Side-chain swaps in a minibinder against an Acinetobacter ABC system middle component

The target is the middle component of a three-component ABC system from Acinetobacter, possibly just one domain of it: MNIWLNRPIEVRNLLNPAFCALNIYHAIKEYERVSGKGMPFSISLLVLPLCLHEPTSSYLLSKNRTFFLKNITNNPLIIAGLNKRVNDFNLFTIESISFLLHVNAIFIDDKGMLNTNKIKLKKLNIIGKSSQEKLKVATYLGKQLAKINDRSTIYMSLGIKP

The starting binder, 86 residues long: FKLDIKRTRNYVQTLVDEIEAQGIKDKKLKKAAKDLLKDAEKAEKKQDKELGLSVLFSLVDIADYFQDLGGDLEAVNRKFEEKYGN

Backbone model:
Amino acid sequence: MNIWLNRPIEVRNLLNPAFCALNIYHAIKEYERVSGKGMPFSISLLVLPLCLHEPTSSYLLSKNRTFFLKNITNNPLIIAGLNKRVNDFNLFTIESISFLLHVNAIFIDDKGMLNTNKIKLKKLNIIGKSSQEKLKVATYLGKQLAKINDRSTIYMSLGIKP
Amino acid sequence: FKLDIKRTRNYVQTLVDEIEAQGIKDKKLKKAAKDLLKDAEKAEKKQDKELGLSVLFSLVDIADYFQDLGGDLEAVNRKFEEKYGN
Repeated sequence: MNIWLNRPIEVRNLLNPAFCALNIYHAIKEYERVSGKGMPFSISLLVLPLCLHEPTSSYLLSKNRTFFLKNITNNPLIIAGLNKRVNDFNLFTIESISFLLHVNAIFIDDKGMLNTNKIKLKKLNIIGKSSQEKLKVATYLGKQLAKINDRSTIYMSLGIKP
Repeated sequence: FKLDIKRTRNYVQTLVDEIEAQGIKDKKLKKAAKDLLKDAEKAEKKQDKELGLSVLFSLVDIADYFQDLGGDLEAVNRKFEEKYGN
């Protein structure tokens, strides 16, 4: 699975969920910025299994900037087991969205899409290395998925069952 | 999982204590953790959800930096459970 699930219980119960929610929040925010629309729930399910997967995050940090879906689908380290990783992370994504709704950081619009609220968050001065890398990847995913802005194209290209 | 401002403040306090107990000298970490504790205490006193959320997100980052410097986060968790556990 990943290092987050094997950590001590309070890390898993406090810090991991908060980090998952933070990554999803930034992905939604960037998706909105780039597409002008809210993020579909189905696309939100892809953020954690991609950005918290070390081979995927390392690949995306290497500045492969063109042909996003083609680059991912041509990388067997990323594609192998992706469908299982999406399923494994579904609960964490749902819990992250529920948390973000609860704290009013996001809302669901009249089309059922995820949007960020105008809430006053103190600006984060990210200093941890892993935090910087994962948030950068989550933001990048939000941007690239927004450029496609089509659930069916994304899922079909990645070989993910709905 | 819900925003628990008091639990978050308690964890921040434990982290601040463990930074000192583990002998970590980094000024950036010490300042960030102490500033975070001030915000955590303010969020708890005022029941300020937005500040509490900002504290929680910053805590994730500061805990990561603590580990980058060789800090033992398992010890922080153990101390947290000993003092506030249930």

The site was a largely hydrophobic stretch of the target, including L14, L15, A18, F19, L22 and F99, bordered by the loop from K118 to G128 and by short helical stretches around E10 and S130. The binder laid its third helix across it, with its N-terminus and other helices around the edges. All structures and binding outcomes here were computed, and none was measured. Each mutant was made from the best design so far, the incumbent, and compared with it.

The first mutant, N77D, ranked higher and became the incumbent. In the binder's fourth helix, N77 had touched only target P8, whereas the aspartate also reached E10. An acid beside a glutamate looks unpromising, but E10 lies at the start of a target helix, where exposed backbone NH groups welcome a negative charge. That may explain the gain.

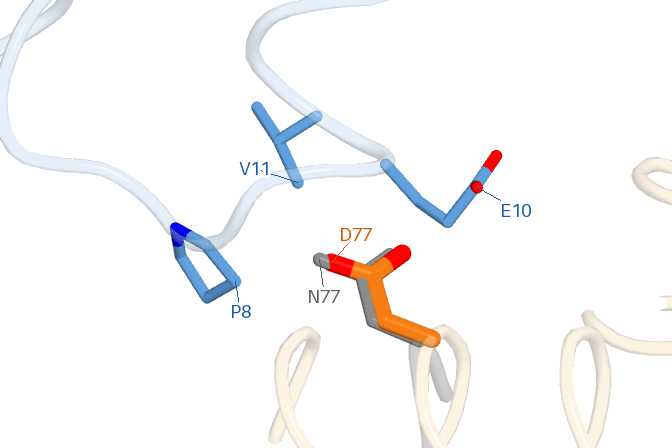
N77D near target P8, E10 and V11, with the old side chain in gray, the new one in orange and target residues in blue. Here and below, any dashes link polar atoms that lie close in one sampled model; a bond that most other predictions lack is treated as absent in the text.

L29I, in the second helix, left predicted binding essentially unchanged and was not kept. Neither side chain made lasting contact with the target, so the interface had little reason to respond.

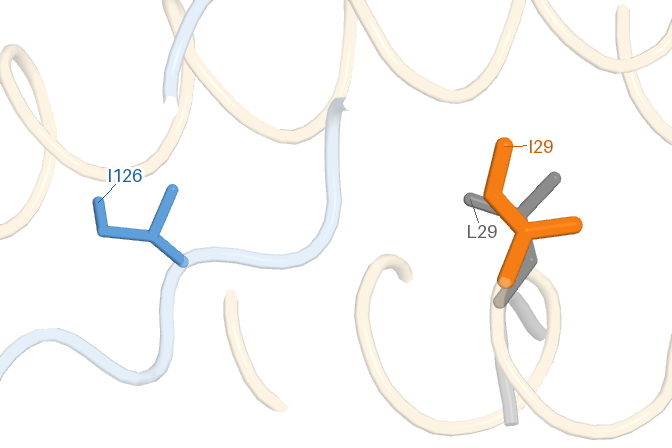
L29I, shown with target I126.

Swapping in L56I gave a poorer predicted binder. Leucine, in the third helix, had rested against target L14, A18 and F99, and isoleucine kept the first two but lost F99. Branching closer to the backbone probably gave it the wrong shape for this spot.

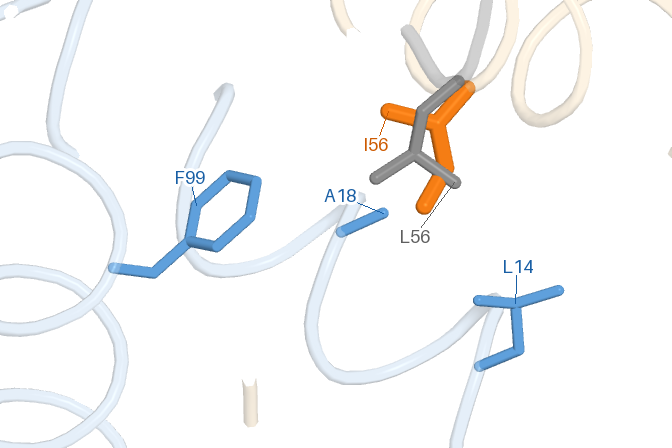
L56I among target L14, A18 and F99.

K28R ranked about level with the incumbent, which stayed. The second-helix lysine had no persistent partner in the incumbent, and arginine only grazed target I127. Trading one long, positive side chain for another at the rim apparently mattered little.

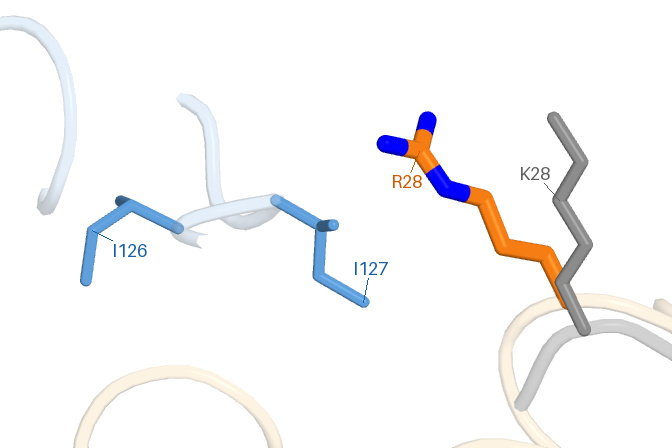
K28R beside target I126 and I127.

F57I was strongly disfavored by the calculation. The third-helix phenylalanine had sat among target A18, L22, F99 and L121. Isoleucine retained A18 and L22 and found L124, but let go of F99 and L121, while binder F1 and L3 also lost contacts. New ones at binder K49 and E81 did not compensate. This pocket seems to need the reach and bulk of the ring.

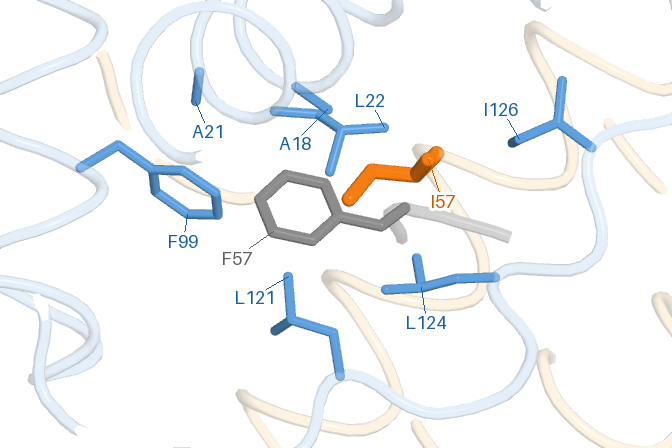
F57I surrounded by target A18, L22, F99, L121 and L124.

With D64P, predicted binding was reduced. The third-helix aspartate had hydrogen bonded to the backbone of target S130 and S131 and to the S131 side chain, effectively capping the start of that helix. Proline lay against G128 and S131 but could make none of those bonds, and it may also have strained the binder's own helix.

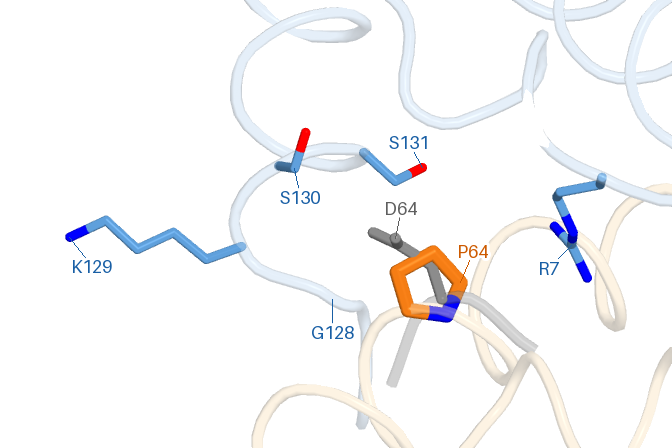
D64P next to target G128, K129, S130 and S131.

L56Y ranked far lower. Tyrosine kept the leucine's contacts with target L14, A18 and F99, and even added hydrogen bonds to the backbone of L14 and A18. However, binder F1 came away from L14 and A18, and binder L3 from V103. The ring probably crowded its neighbors off the surface.

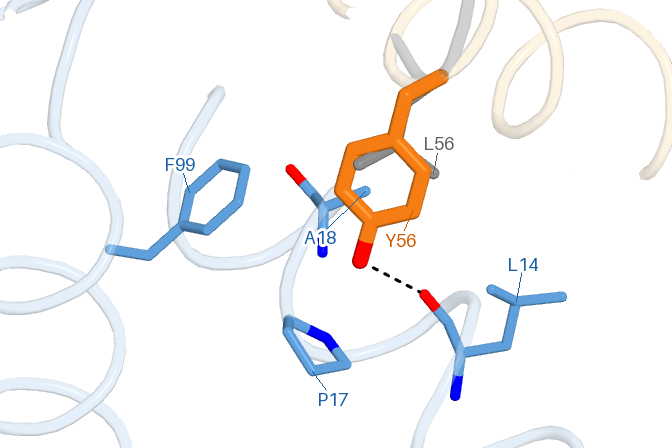
L56Y with target L14, P17, A18 and F99.

For F1Y, the calculation showed no real preference, and phenylalanine stayed. At the binder's N-terminus, either ring covered target L14, P17, A18 and F99. The added hydroxyl bonded to the L14 backbone, perhaps gaining no more than it gave up in leaving water.

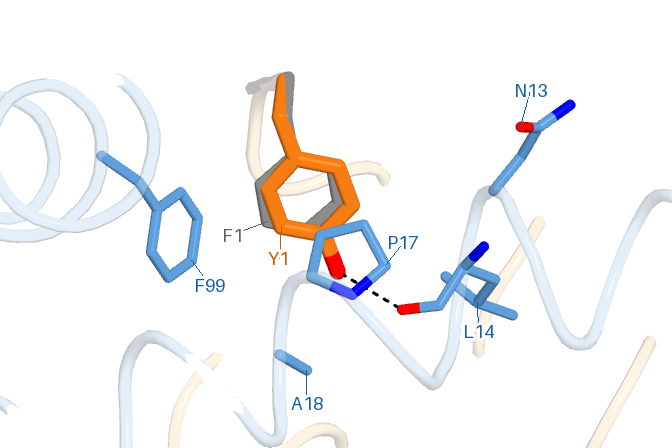
F1Y against target N13, L14, P17, A18 and F99.

L56F was a much poorer predicted binder. Like leucine, the ring touched target L14, A18 and F99, but binder F1 and L3 lost the same contacts as with tyrosine. Since this happened without a hydroxyl, bulk was the likelier problem with both aromatics.

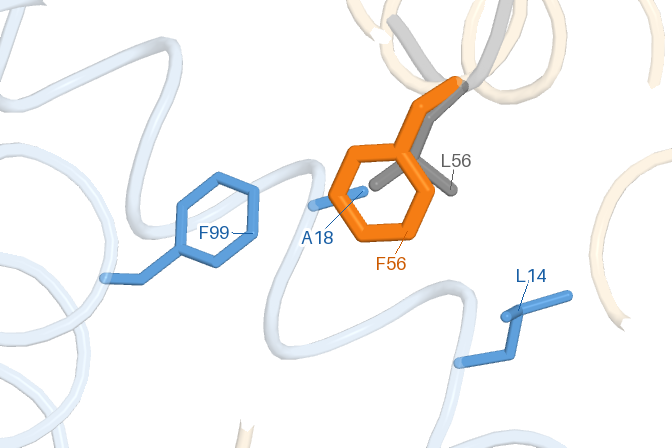
L56F beside target L14, A18 and F99.

Predicted binding was sharply reduced by L56V. Valine reached only A18 of the leucine's target partners, and binder F57 lost its hold on F99. Taken together, the swaps here suggest a closely fitted space, which the beta-branched residues filled poorly and the aromatics overfilled.

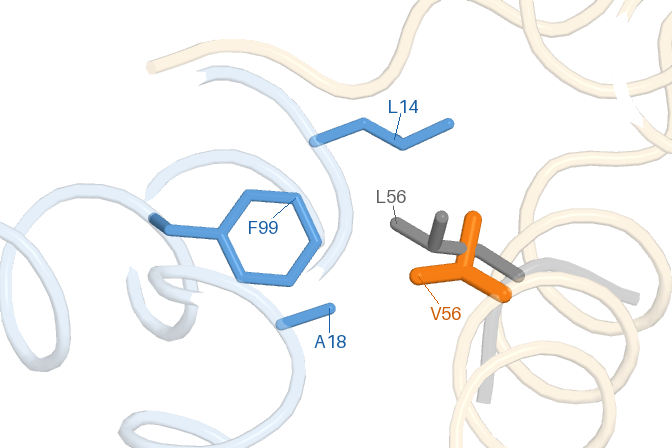
L56V and target L14, A18 and F99.

The L59E mutant ranked far worse. Leucine had leaned on target L15 from the third helix, while glutamate found no stable partner. Binder F1 and L56 both lost target L14, and the salt bridge from binder R7 to target E10 disappeared. A charge beside this greasy patch probably unsettled the surrounding interface.

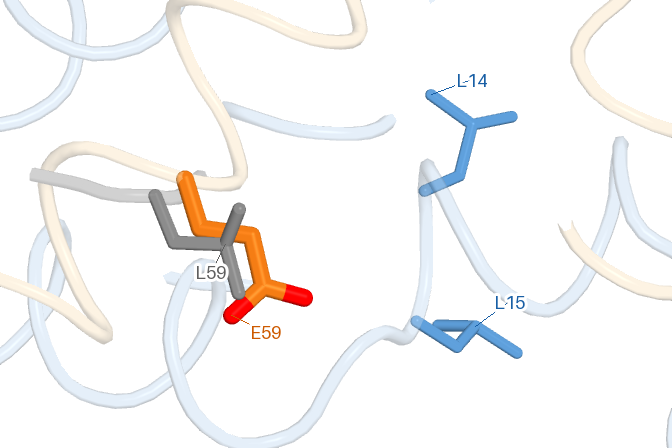
L59E near target L14 and L15.

S58Y was heavily disfavored by the calculation. The small third-helix serine had only brushed target L124, whereas tyrosine pressed against both L124 and N125. The contacts alone do not explain the drop, though a ring may be too large to sit comfortably against this loop.

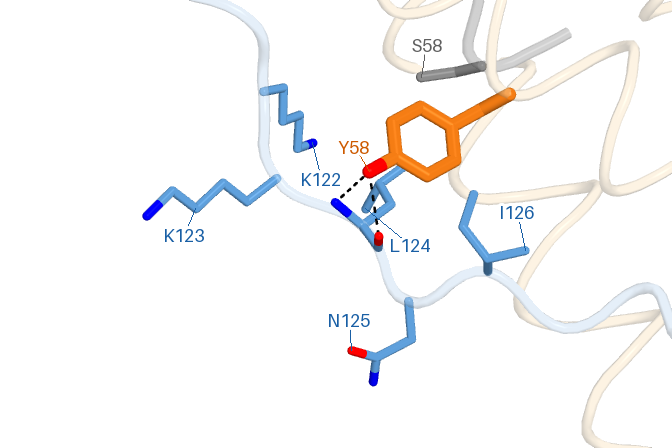
S58Y alongside the target loop from K122 to I126.

D64E ranked lower than the incumbent. Glutamate preserved the aspartate's hydrogen bonds to target S130 and S131 and added one to the S130 side chain, although binder Y11 lost target L15. The cause is not obvious from these contacts. Since proline also fell short, the position may need both a capping group and the shorter reach of aspartate.

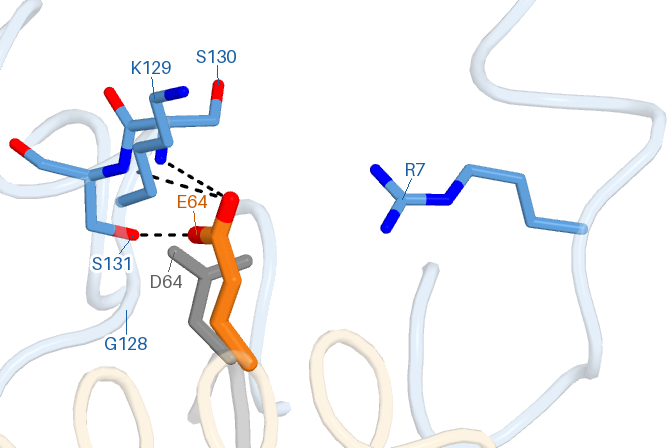
D64E facing target G128, K129, S130 and S131.

D61L improved predicted binding, and the mutant carrying N77D + D61L became the incumbent. In the third helix, the aspartate had touched target I127 and hydrogen bonded to the G128 backbone. Leucine kept I127, added L22 and L124, and bonded to G128 through its own backbone. Binder S58 also settled against L124, and binder I62 against I126. The likely explanation is that a charge in largely nonpolar surroundings gave way to a side chain that matched them.

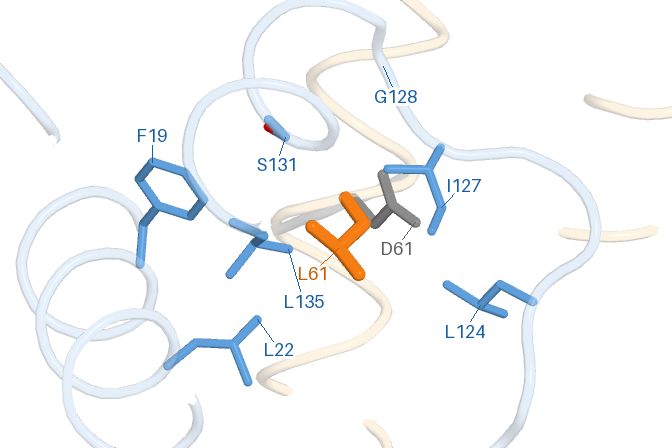
D61L among target F19, L22, L124, I127 and G128.

D77P made a poorer predicted binder. In this incumbent, D77 touched target P8 and E10 and hydrogen bonded to the backbone of I9, E10 and V11. Proline lay against E10 and V11 without those bonds, and binder Y11 and L73 lost contacts too. With aspartate ahead of both asparagine and proline, a charged helix cap looks like the useful feature.

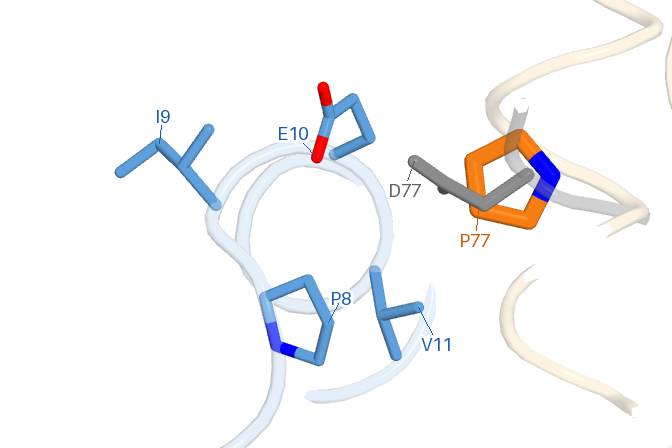
D77P at target P8, I9, E10 and V11.

F1M ranked much the same as the incumbent and was not adopted. Methionine held on to target P17 and F99 but gave up L14 and A18, while binder K2 picked up target H102. Along with F1Y, this suggests that the N-terminal position accepts a range of large, mostly nonpolar side chains.

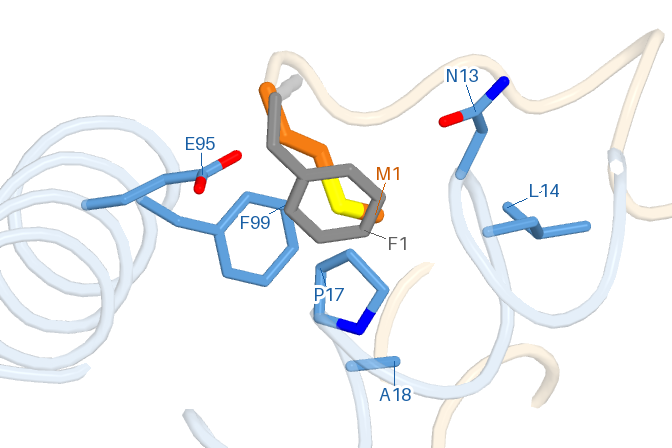
F1M with target L14, P17, A18 and F99.

The best design overall was N77D + D61L, which ranked far higher than the start and had a confidently predicted interface: FKLDIKRTRNYVQTLVDEIEAQGIKDKKLKKAAKDLLKDAEKAEKKQDKELGLSVLFSLVLIADYFQDLGGDLEAVDRKFEEKYGN

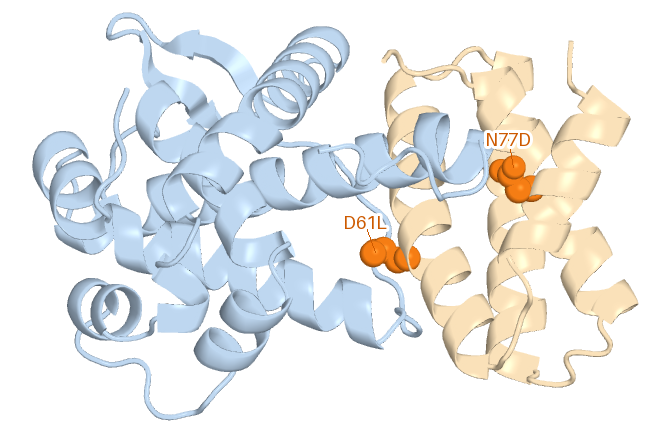
The final complex, with the target in pale blue, the binder in pale orange and the side chains that differ from the start as orange spheres.

For this target, the predictions favor a closely fitted hydrophobic face on the binder's third helix. That means leucine at 56 against target L14 and A18, phenylalanine at 57 among L22, F99 and L121, leucine at 59 on L15, and leucine at 61 toward L22, L124 and I127. They also favor aspartates at binder 64 and 77, each facing the start of a target helix, and the small serine over tyrosine at 58. Binder positions 1, 28 and 29 tolerated the conservative swaps tried.

The calculations argue against acids at 59 or 61, aromatic or beta-branched residues at 56, a smaller side chain such as isoleucine at 57, proline at either cap and the longer glutamate at 64. Extra contacts alone were a poor guide, since several mutants gained hydrogen bonds or neighbors and still ranked lower.